Side-chain edits at a nanobody interface with OLC1v1001544C1

The target was OLC1v1001544C1 from Oldenlandia corymbosa var. corymbosa, or possibly one domain of it: MSTPEKIQEKIAMEIYFAKKLRKEIQRVKELQRKNDEKEALILIGEMEAGIIKAQDLDLRQTELTRAFVKNMLKSLEDHKKQEENKEGVQSNAVPAQGNEDGN

The starting binder was a nanobody (VHH): QVQLVESGGGLVQAGDSLRLSCAASGRTSGIFAMGWFRQAPGKERERVASIVPVLDFTDYADSVKGRFTISRDNAKRTLYLQMNTLKPEDTAVYYCAAYTLDGNDYWGQGTQVTVSS

Computed backbone of the complex, before any changes:
């Protein structure tokens, strides 16, 4: 029979490893999300070039390209994205600004 | 570089129709998405309609669904917004926007639409 102190130590260790595993899962999900964005851009570029057609995409490719487009269009509404790029200083100003900038 | 020029705005009465045009020039071959945005005085800019032709994708703000139609000509140089059943709430400056494969966005200077009751 374990003593109460040994039970507490086992629980603390299990919590510690569960937290580390959850962090690694989140890292993998973020990398997968970034890879999906790159894949969507490649697929869209190939469709613009006439190499493939939208009807050639499978369900997964269709879903990730549509999700990418929706997220990109939402970011065009976000004036703070363009403001954050300016405040970053390290990034060059984009050719167009939000609001009333016509360039 | 891409240049966008809107036209077709004006003063109309509630219930009227109006068609906006956006002419794209310059390096237009990289444009894969376009849209219409609007900004009323004292309000934030909002998306009205967007189109990604290679994906057969269009999307509309809830406030304009069934009344507005976005389209683009076959040469990918002119974007249209057909606005039917206009309401005073549609009064705004309307902007054309384009998004390119290299991650840049381009905007026109806007065209005023005023809908009187």
């Amino acid at each position: 029979m374990s003593t109460p102190e040994k039970i507490q130590e086992k629980i603390a260790m299990e919590i510690y490893f569960a937290k580390k595993l959850r962090k690694e899962i989140q890292r993998v999900k973020e990398l997968q999300r970034k890879n999906d964005e790159k894949e969507a851009l490649i697929l869209i570029g190939e469709m613009e070039a006439g190499i493939i057609k939208a009807q050639d995409l499978d369900l997964r490719q269709t879903e990730l390209t549509r999700a990418f487009v929706k997220n990109m269009l939402k970011s065009l509404e976000d004036h703070k994205k363009q403001e954050e790029n300016k405040e970053g200083v390290q990034s060059n100003a984009v050719p167009a600004q939000g609001n009333e900038d016509g360039n | 570089q891409v240049q966008l020029v809107e036209s077709g705005g004006g003063l109309v009465q509630a219930g009227d129709s109006l068609r906006l045009s956006c002419a794209a020039s310059g390096r237009t071959s990289g444009i894969f998405a376009m849209g219409w945005f609007r900004q009323a005085p004292g309000k934030e800019r909002e998306r009205v309609a967007s189109i990604v032709p290679v994906l057969d994708f269009t999307d509309y703000a809830d406030s304009v669904k069934g009344r507005f139609t976005i389209s683009r000509d076959n040469a990918k140089r002119t974007l249209y917004l057909q606005m039917n059943t206009l309401k005073p709430e549609d009064t705004a400056v309307y902007y054309c926007a384009a998004y390119t494969l290299d991650g840049n966005d381009y905007w026109g200077q806007g065209t005023q639409v005023t809908v009187s009751s």

The site lay on target helices, where I44, M47, F68, V69, M72, L73 and L76 offered a hydrophobic surface alongside the charged E48, R66, K70 and E77. The binder covered it with all three complementarity-determining loops (CDR1 to CDR3) and part of its framework. Residues are numbered sequentially along each chain, not by an antibody scheme, and edited positions always belong to the binder. Every structure and every effect on binding described here came from computation rather than experiment.

1. The edits were F to L at position 32 in CDR1 and P to L at position 53 in CDR2. F32 had rested against target I44, E48, F68 and M72, while P53 had no stable contact. The variant was predicted to bind less avidly than the running best, the starting design. It could not be placed reliably; leucine may have underfilled the ring's space, or losing proline may have loosened CDR2.

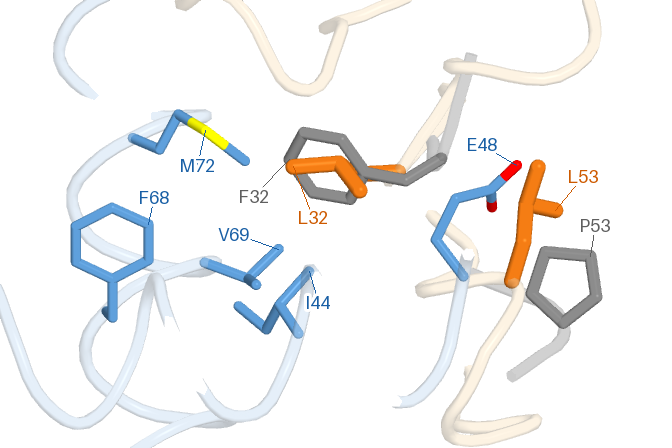
F to L at position 32 and P to L at position 53, with old side chains gray, new ones orange, and target I44, E48, F68, V69 and M72 blue. Here and below, any dashes link polar atoms that lie close in one sampled model; the description keeps to bonds found in a majority of the models.

2. L to K at position 55 accompanied L to E at position 101. In CDR2, L55 had contacted target M47 and T65, with a backbone hydrogen bond to R66; in CDR3, L101 had met target I44, G45 and E48. In predicted binding, the pair was far inferior to the running best. No dependable pose emerged, plausibly because burying charges against largely nonpolar surfaces is costly.

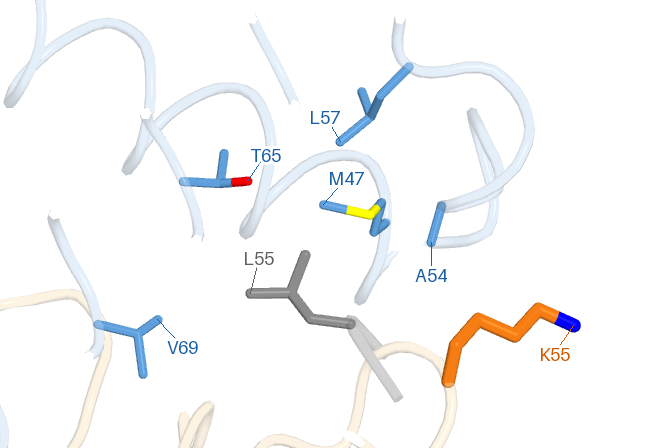
L to K at position 55, overlaid on the earlier pose, with target M47, T65 and V69.

3. F to L at position 32 was paired with V to A at position 54. F32 had occupied the patch around target I44 and F68, and V54, in CDR2, had touched target M47 and E48. Modelled binding suffered. The pose was uncertain, but both edits shrank side chains and probably reduced hydrophobic contact.

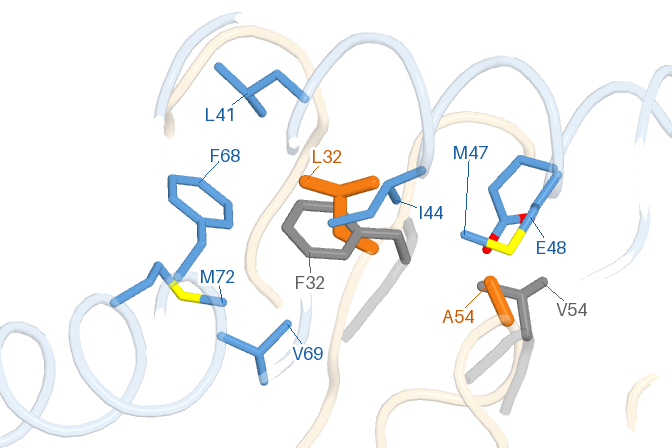
F to L at position 32 and V to A at position 54, overlaid on the earlier pose, with target I44, M47, E48 and F68.

4. CDR2 received L to W at position 55 and D to Y at position 56. L55 had lain against target M47 and T65, whereas D56 only grazed target R66. The variant was expected to bind less avidly than the running best. Its contacts were unresolved; two aromatic rings may have crowded the loop.

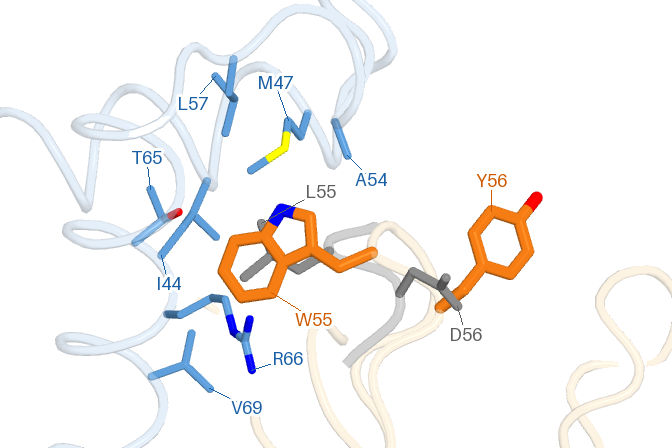
L to W at position 55 and D to Y at position 56, with target M47, T65 and R66.

5. L to M at position 55 came with N to E at position 104. L55 had contacted target M47, T65 and R66, while N104, in CDR3, had no consistent partner. Computed binding was on par with the running best, which was retained. M55 reached target I44, M47, T65, R66 and V69, and E104 stayed unengaged. Flexible, nonpolar methionine seemed tolerated, but the shifted pose separated binder F32, L101 and W107 from target F68, G45 and L76, respectively, perhaps cancelling any gain.

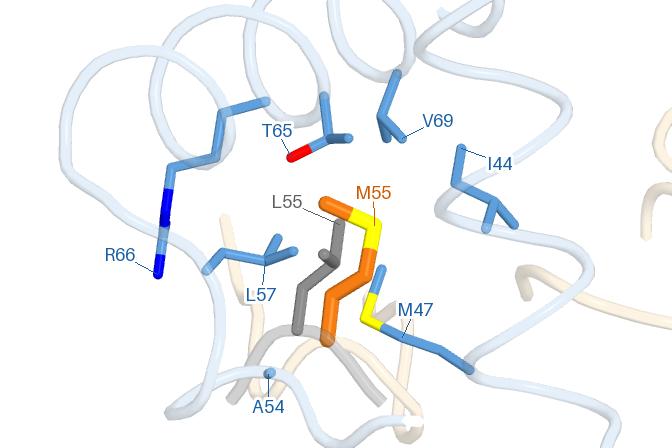
L to M at position 55, with target I44, M47, T65, R66 and V69.

6. CDR3 received G to T at position 103 and D to Q at position 105. G103 had lacked a stable contact, and D105 had leaned on target L76. Predicted binding improved, and this became the running best. In an adjusted pose, T103 reached target L41 and Q105 kept target L76, although binder F57 left target K70. The added contact, the removal of a charge beside leucine, or both may have helped.

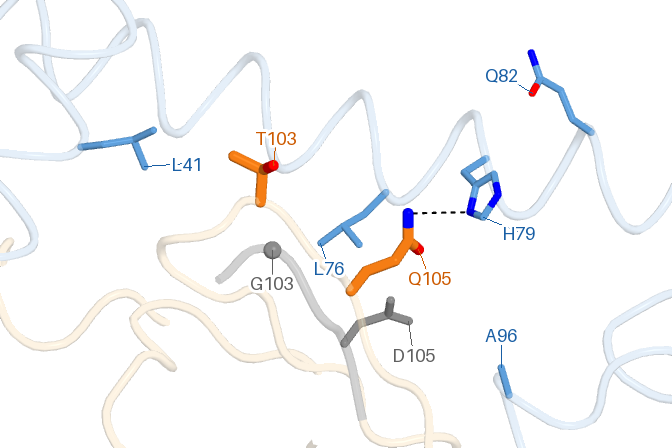
G to T at position 103 and D to Q at position 105, with target L41, L76 and H79.

7. V to W at position 54 was combined with T to L at position 103. V54 had touched target M47 and E48, and T103 target L41. The variant was predicted to bind less avidly than the running best. No reliable arrangement was found, and either larger side chain may have outgrown its space.

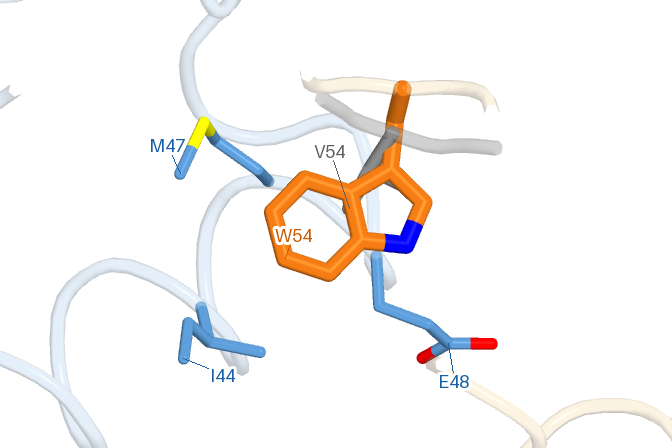
V to W at position 54, with target I44, M47 and E48.

8. CDR1 received I to H at position 31 and F to N at position 32. I31 had merely brushed target E48, whereas F32 had spanned target I44, E48, F68 and M72. In modelled binding, the result was far inferior to the running best. The pose was undetermined; exchanging a well-packed ring for a small amide seemed the likelier cause.

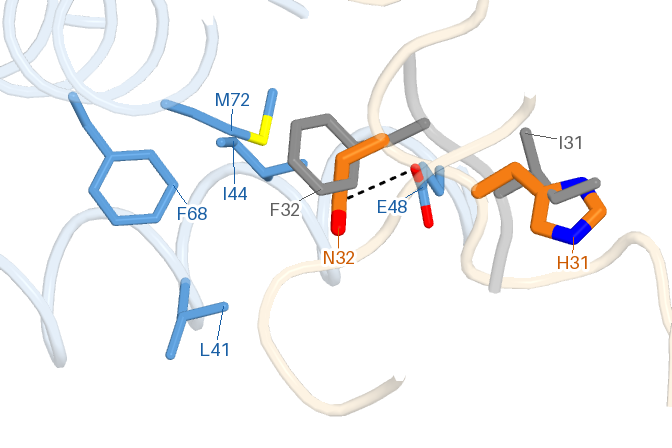
I to H at position 31 and F to N at position 32, with target I44, E48, F68 and M72.

9. The edits were F to E at position 57 in CDR2 and Q to L at position 105. F57 had covered target V69, and Q105 target L76. Computed binding suffered. New contacts could not be assigned, but a carboxylate would presumably suit the valine surface poorly, and the leucine's own effect remained unknown.

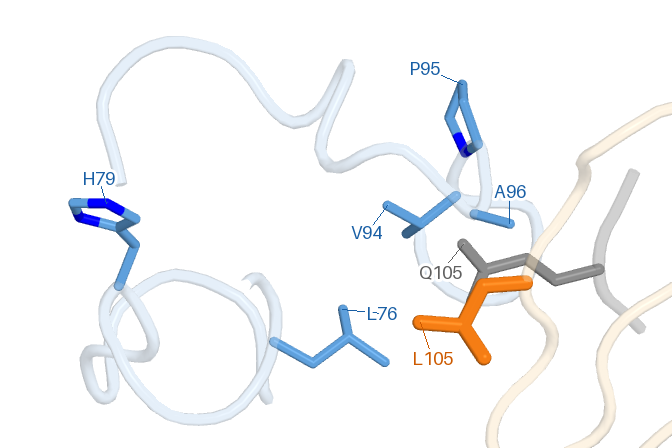
Q to L at position 105, with target L76 and H79.

10. V to F at position 54 joined F to I at position 57. V54 had met target M47 and E48, and F57 target V69. The variant was expected to bind less avidly than the running best. It yielded no trustworthy pose. Because both positions stayed hydrophobic, the loss suggested that shape also mattered in CDR2.

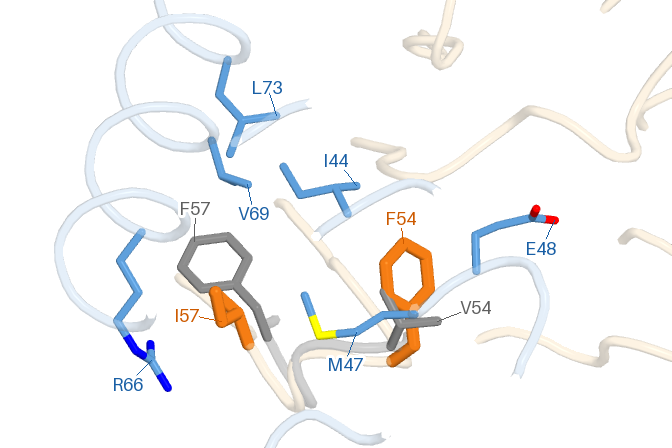
V to F at position 54 and F to I at position 57, with target M47, E48, V69 and L73.

11. F to D at position 32 accompanied V to G at position 52. F32 had sat among target I44, E48, F68 and M72, and V52, in CDR2, against target V69. These edits left predicted binding far inferior to that of the running best. Placement was unreliable. Aspartate may have been repelled by target E48 and costly to bury, while glycine offered target V69 no side chain.

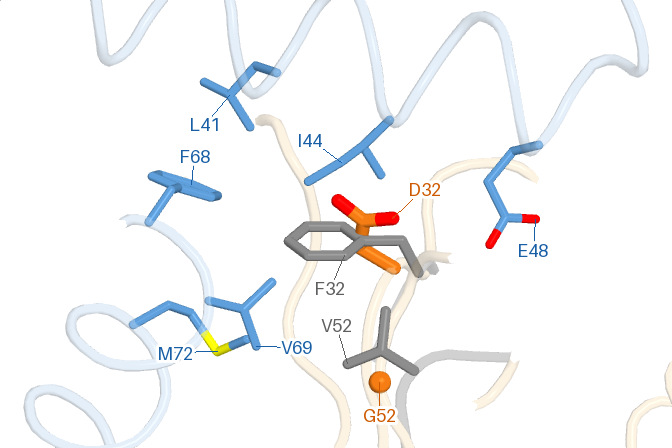
F to D at position 32 and V to G at position 52, overlaid on the earlier pose, with target E48, F68, V69 and M72.

12. S to A at position 50 in CDR2 came with Y to M at position 99 in CDR3. S50 had touched target L73, and Y99 target M72 and L76. Modelled binding improved, and both edits were carried forward. A50 and M99 kept the same partners. As the pose moved, binder F57 regained target K70, F32 lost target M72, and framework R45 drew away from the similarly charged target K80. Removing a hydroxyl beside leucine or easing that repulsion may have contributed.

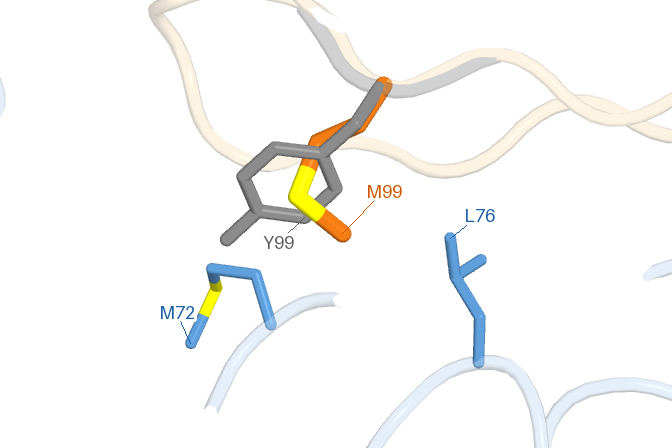
Y to M at position 99, with the old binder overlaid on the new pose beside target M72 and L76.

13. V to F at position 54 was paired with Q to R at position 105. V54 had contacted target M47 and E48; Q105 lay against target L76 and by now hydrogen-bonded to target S75. The variant was predicted to bind far less avidly than the running best. Its geometry was uncertain, but crowding at position 54 may have compounded the cost of a charge beside target L76.

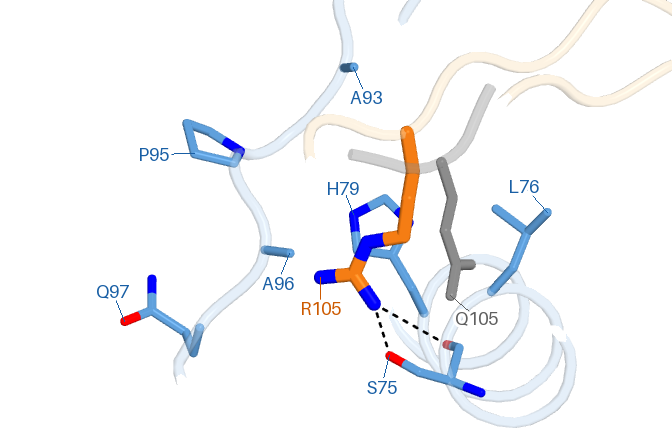
Q to R at position 105, with target S75, L76 and H79.

14. The edits were D to Y at position 59 in CDR2 and M to Y at position 99, a reversion. D59 had no lasting contact, and M99 had touched target M72 and L76. In computed binding, the variant was superior to the running best and replaced it. Y59 reached target L73, and Y99 met target F68, M72 and L76. The pose shifted, bringing binder F32 and A33 onto target M72, while R45 lost its hydrogen bond to the target L76 backbone and F57 left target K70. Broader aromatic coverage of the helix probably outweighed those losses.

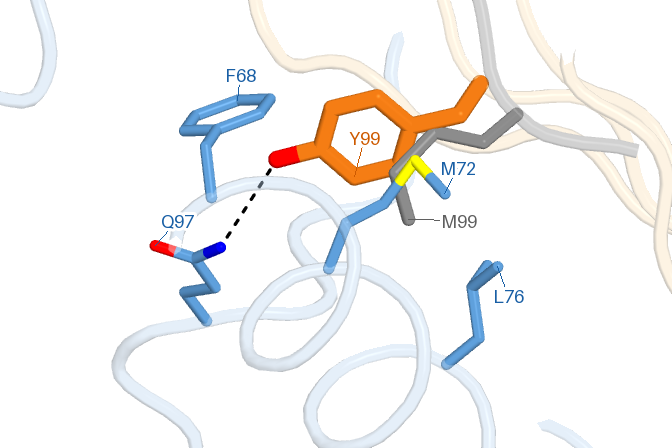
M to Y at position 99, with target F68, M72 and L76.

15. Y to L at position 59 accompanied Y to L at position 106. Y59 had covered target L73, and Y106, in CDR3, the target loop residues N92 and A93. Predicted binding suffered greatly. L59 only skimmed target L73, and L106 held no stable contact. In the altered pose, binder R47 lost its packing against target L73 and E77 and its salt bridge to the latter, while R45 approached the like charge of target K80. Binder F57 recovered target K70, but the leucines apparently lacked the tyrosines' reach.

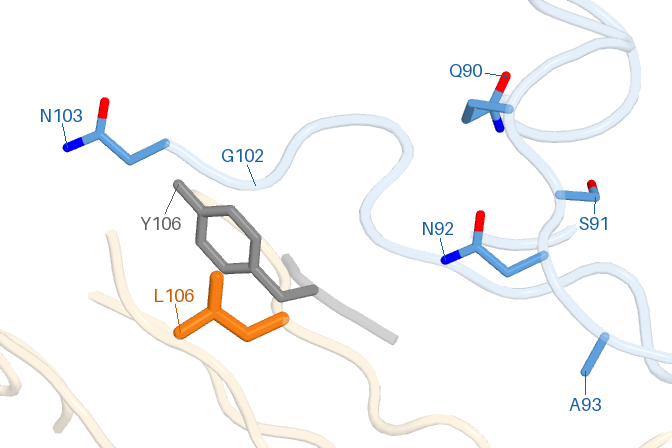
Y to L at position 106, with target S91, N92 and A93.

16. F to H at position 32 was combined with N to G at position 104. F32 had contacted target I44, E48, F68 and M72, and N104 now rested on target A93. The variant was expected to bind far less avidly than the running best. No credible pose resulted; histidine may have been too polar for the patch, and glycine may have loosened CDR3.

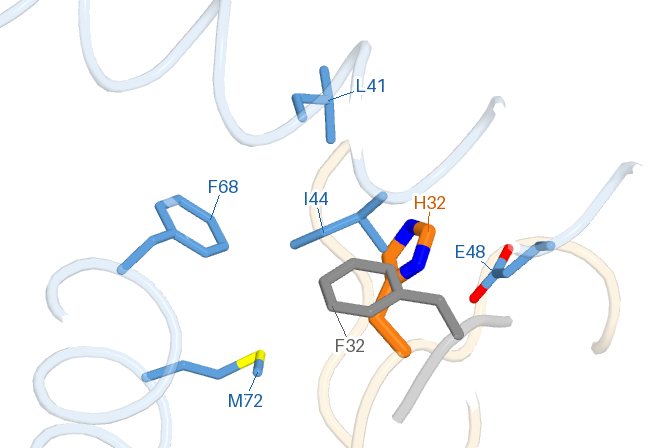
F to H at position 32, with target I44, E48, F68 and M72.

17. F to L at position 32 came with Q to P at position 105. F32 had held the same patch, and Q105 had adjoined target L76. In modelled binding, this variant was far inferior to the running best. Its contacts could not be established. Proline may have distorted CDR3, adding to any cost of losing the ring.

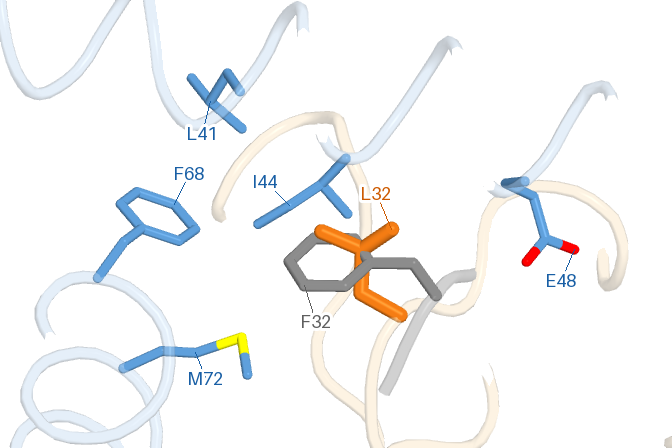
F to L at position 32, with target L41, I44, F68 and M72.

The best design overall was variant 14: QVQLVESGGGLVQAGDSLRLSCAASGRTSGIFAMGWFRQAPGKERERVAAIVPVLDFTYYADSVKGRFTISRDNAKRTLYLQMNTLKPEDTAVYYCAAYTLDTNQYWGQGTQVTVSS

It carried S to A at position 50, D to Y at position 59, G to T at position 103 and D to Q at position 105. It was predicted to bind far better than the starting design, with moderate confidence in its modelled interface.

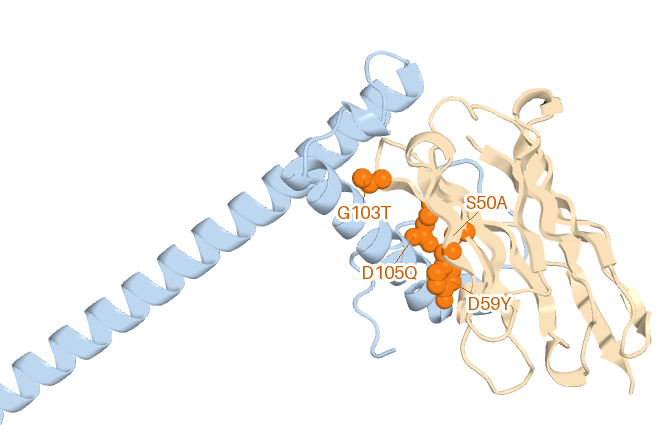
The final complex, with the target pale blue, the binder pale orange and side chains differing from the start as orange spheres.

The predictions favored close hydrophobic coverage of the target helices, although paired edits left individual contributions inferred. At the center, they favored binder F32 against target I44, E48, F68 and M72; every variant replacing it fared worse. In CDR2 they favored compact V52 and V54, leucine or methionine at position 55, and aromatic F57 and Y59 with small A50 along target V69 and L73. In CDR3 they favored tyrosine or methionine at position 99 over target M72 and L76, L101 on target I44, T103 beside target L41, neutral Q105 at target L76, and Y106 against the target loop. Binder R45 and R47, never edited, added modelled salt bridges to target E83 and E77, respectively. The predictions disfavored variants that put charges at positions 32, 55, 57, 101 or 105, large rings at 54 or 55, leucines in place of the tyrosines at 59 and 106, or glycine or proline in place of contacting loop residues.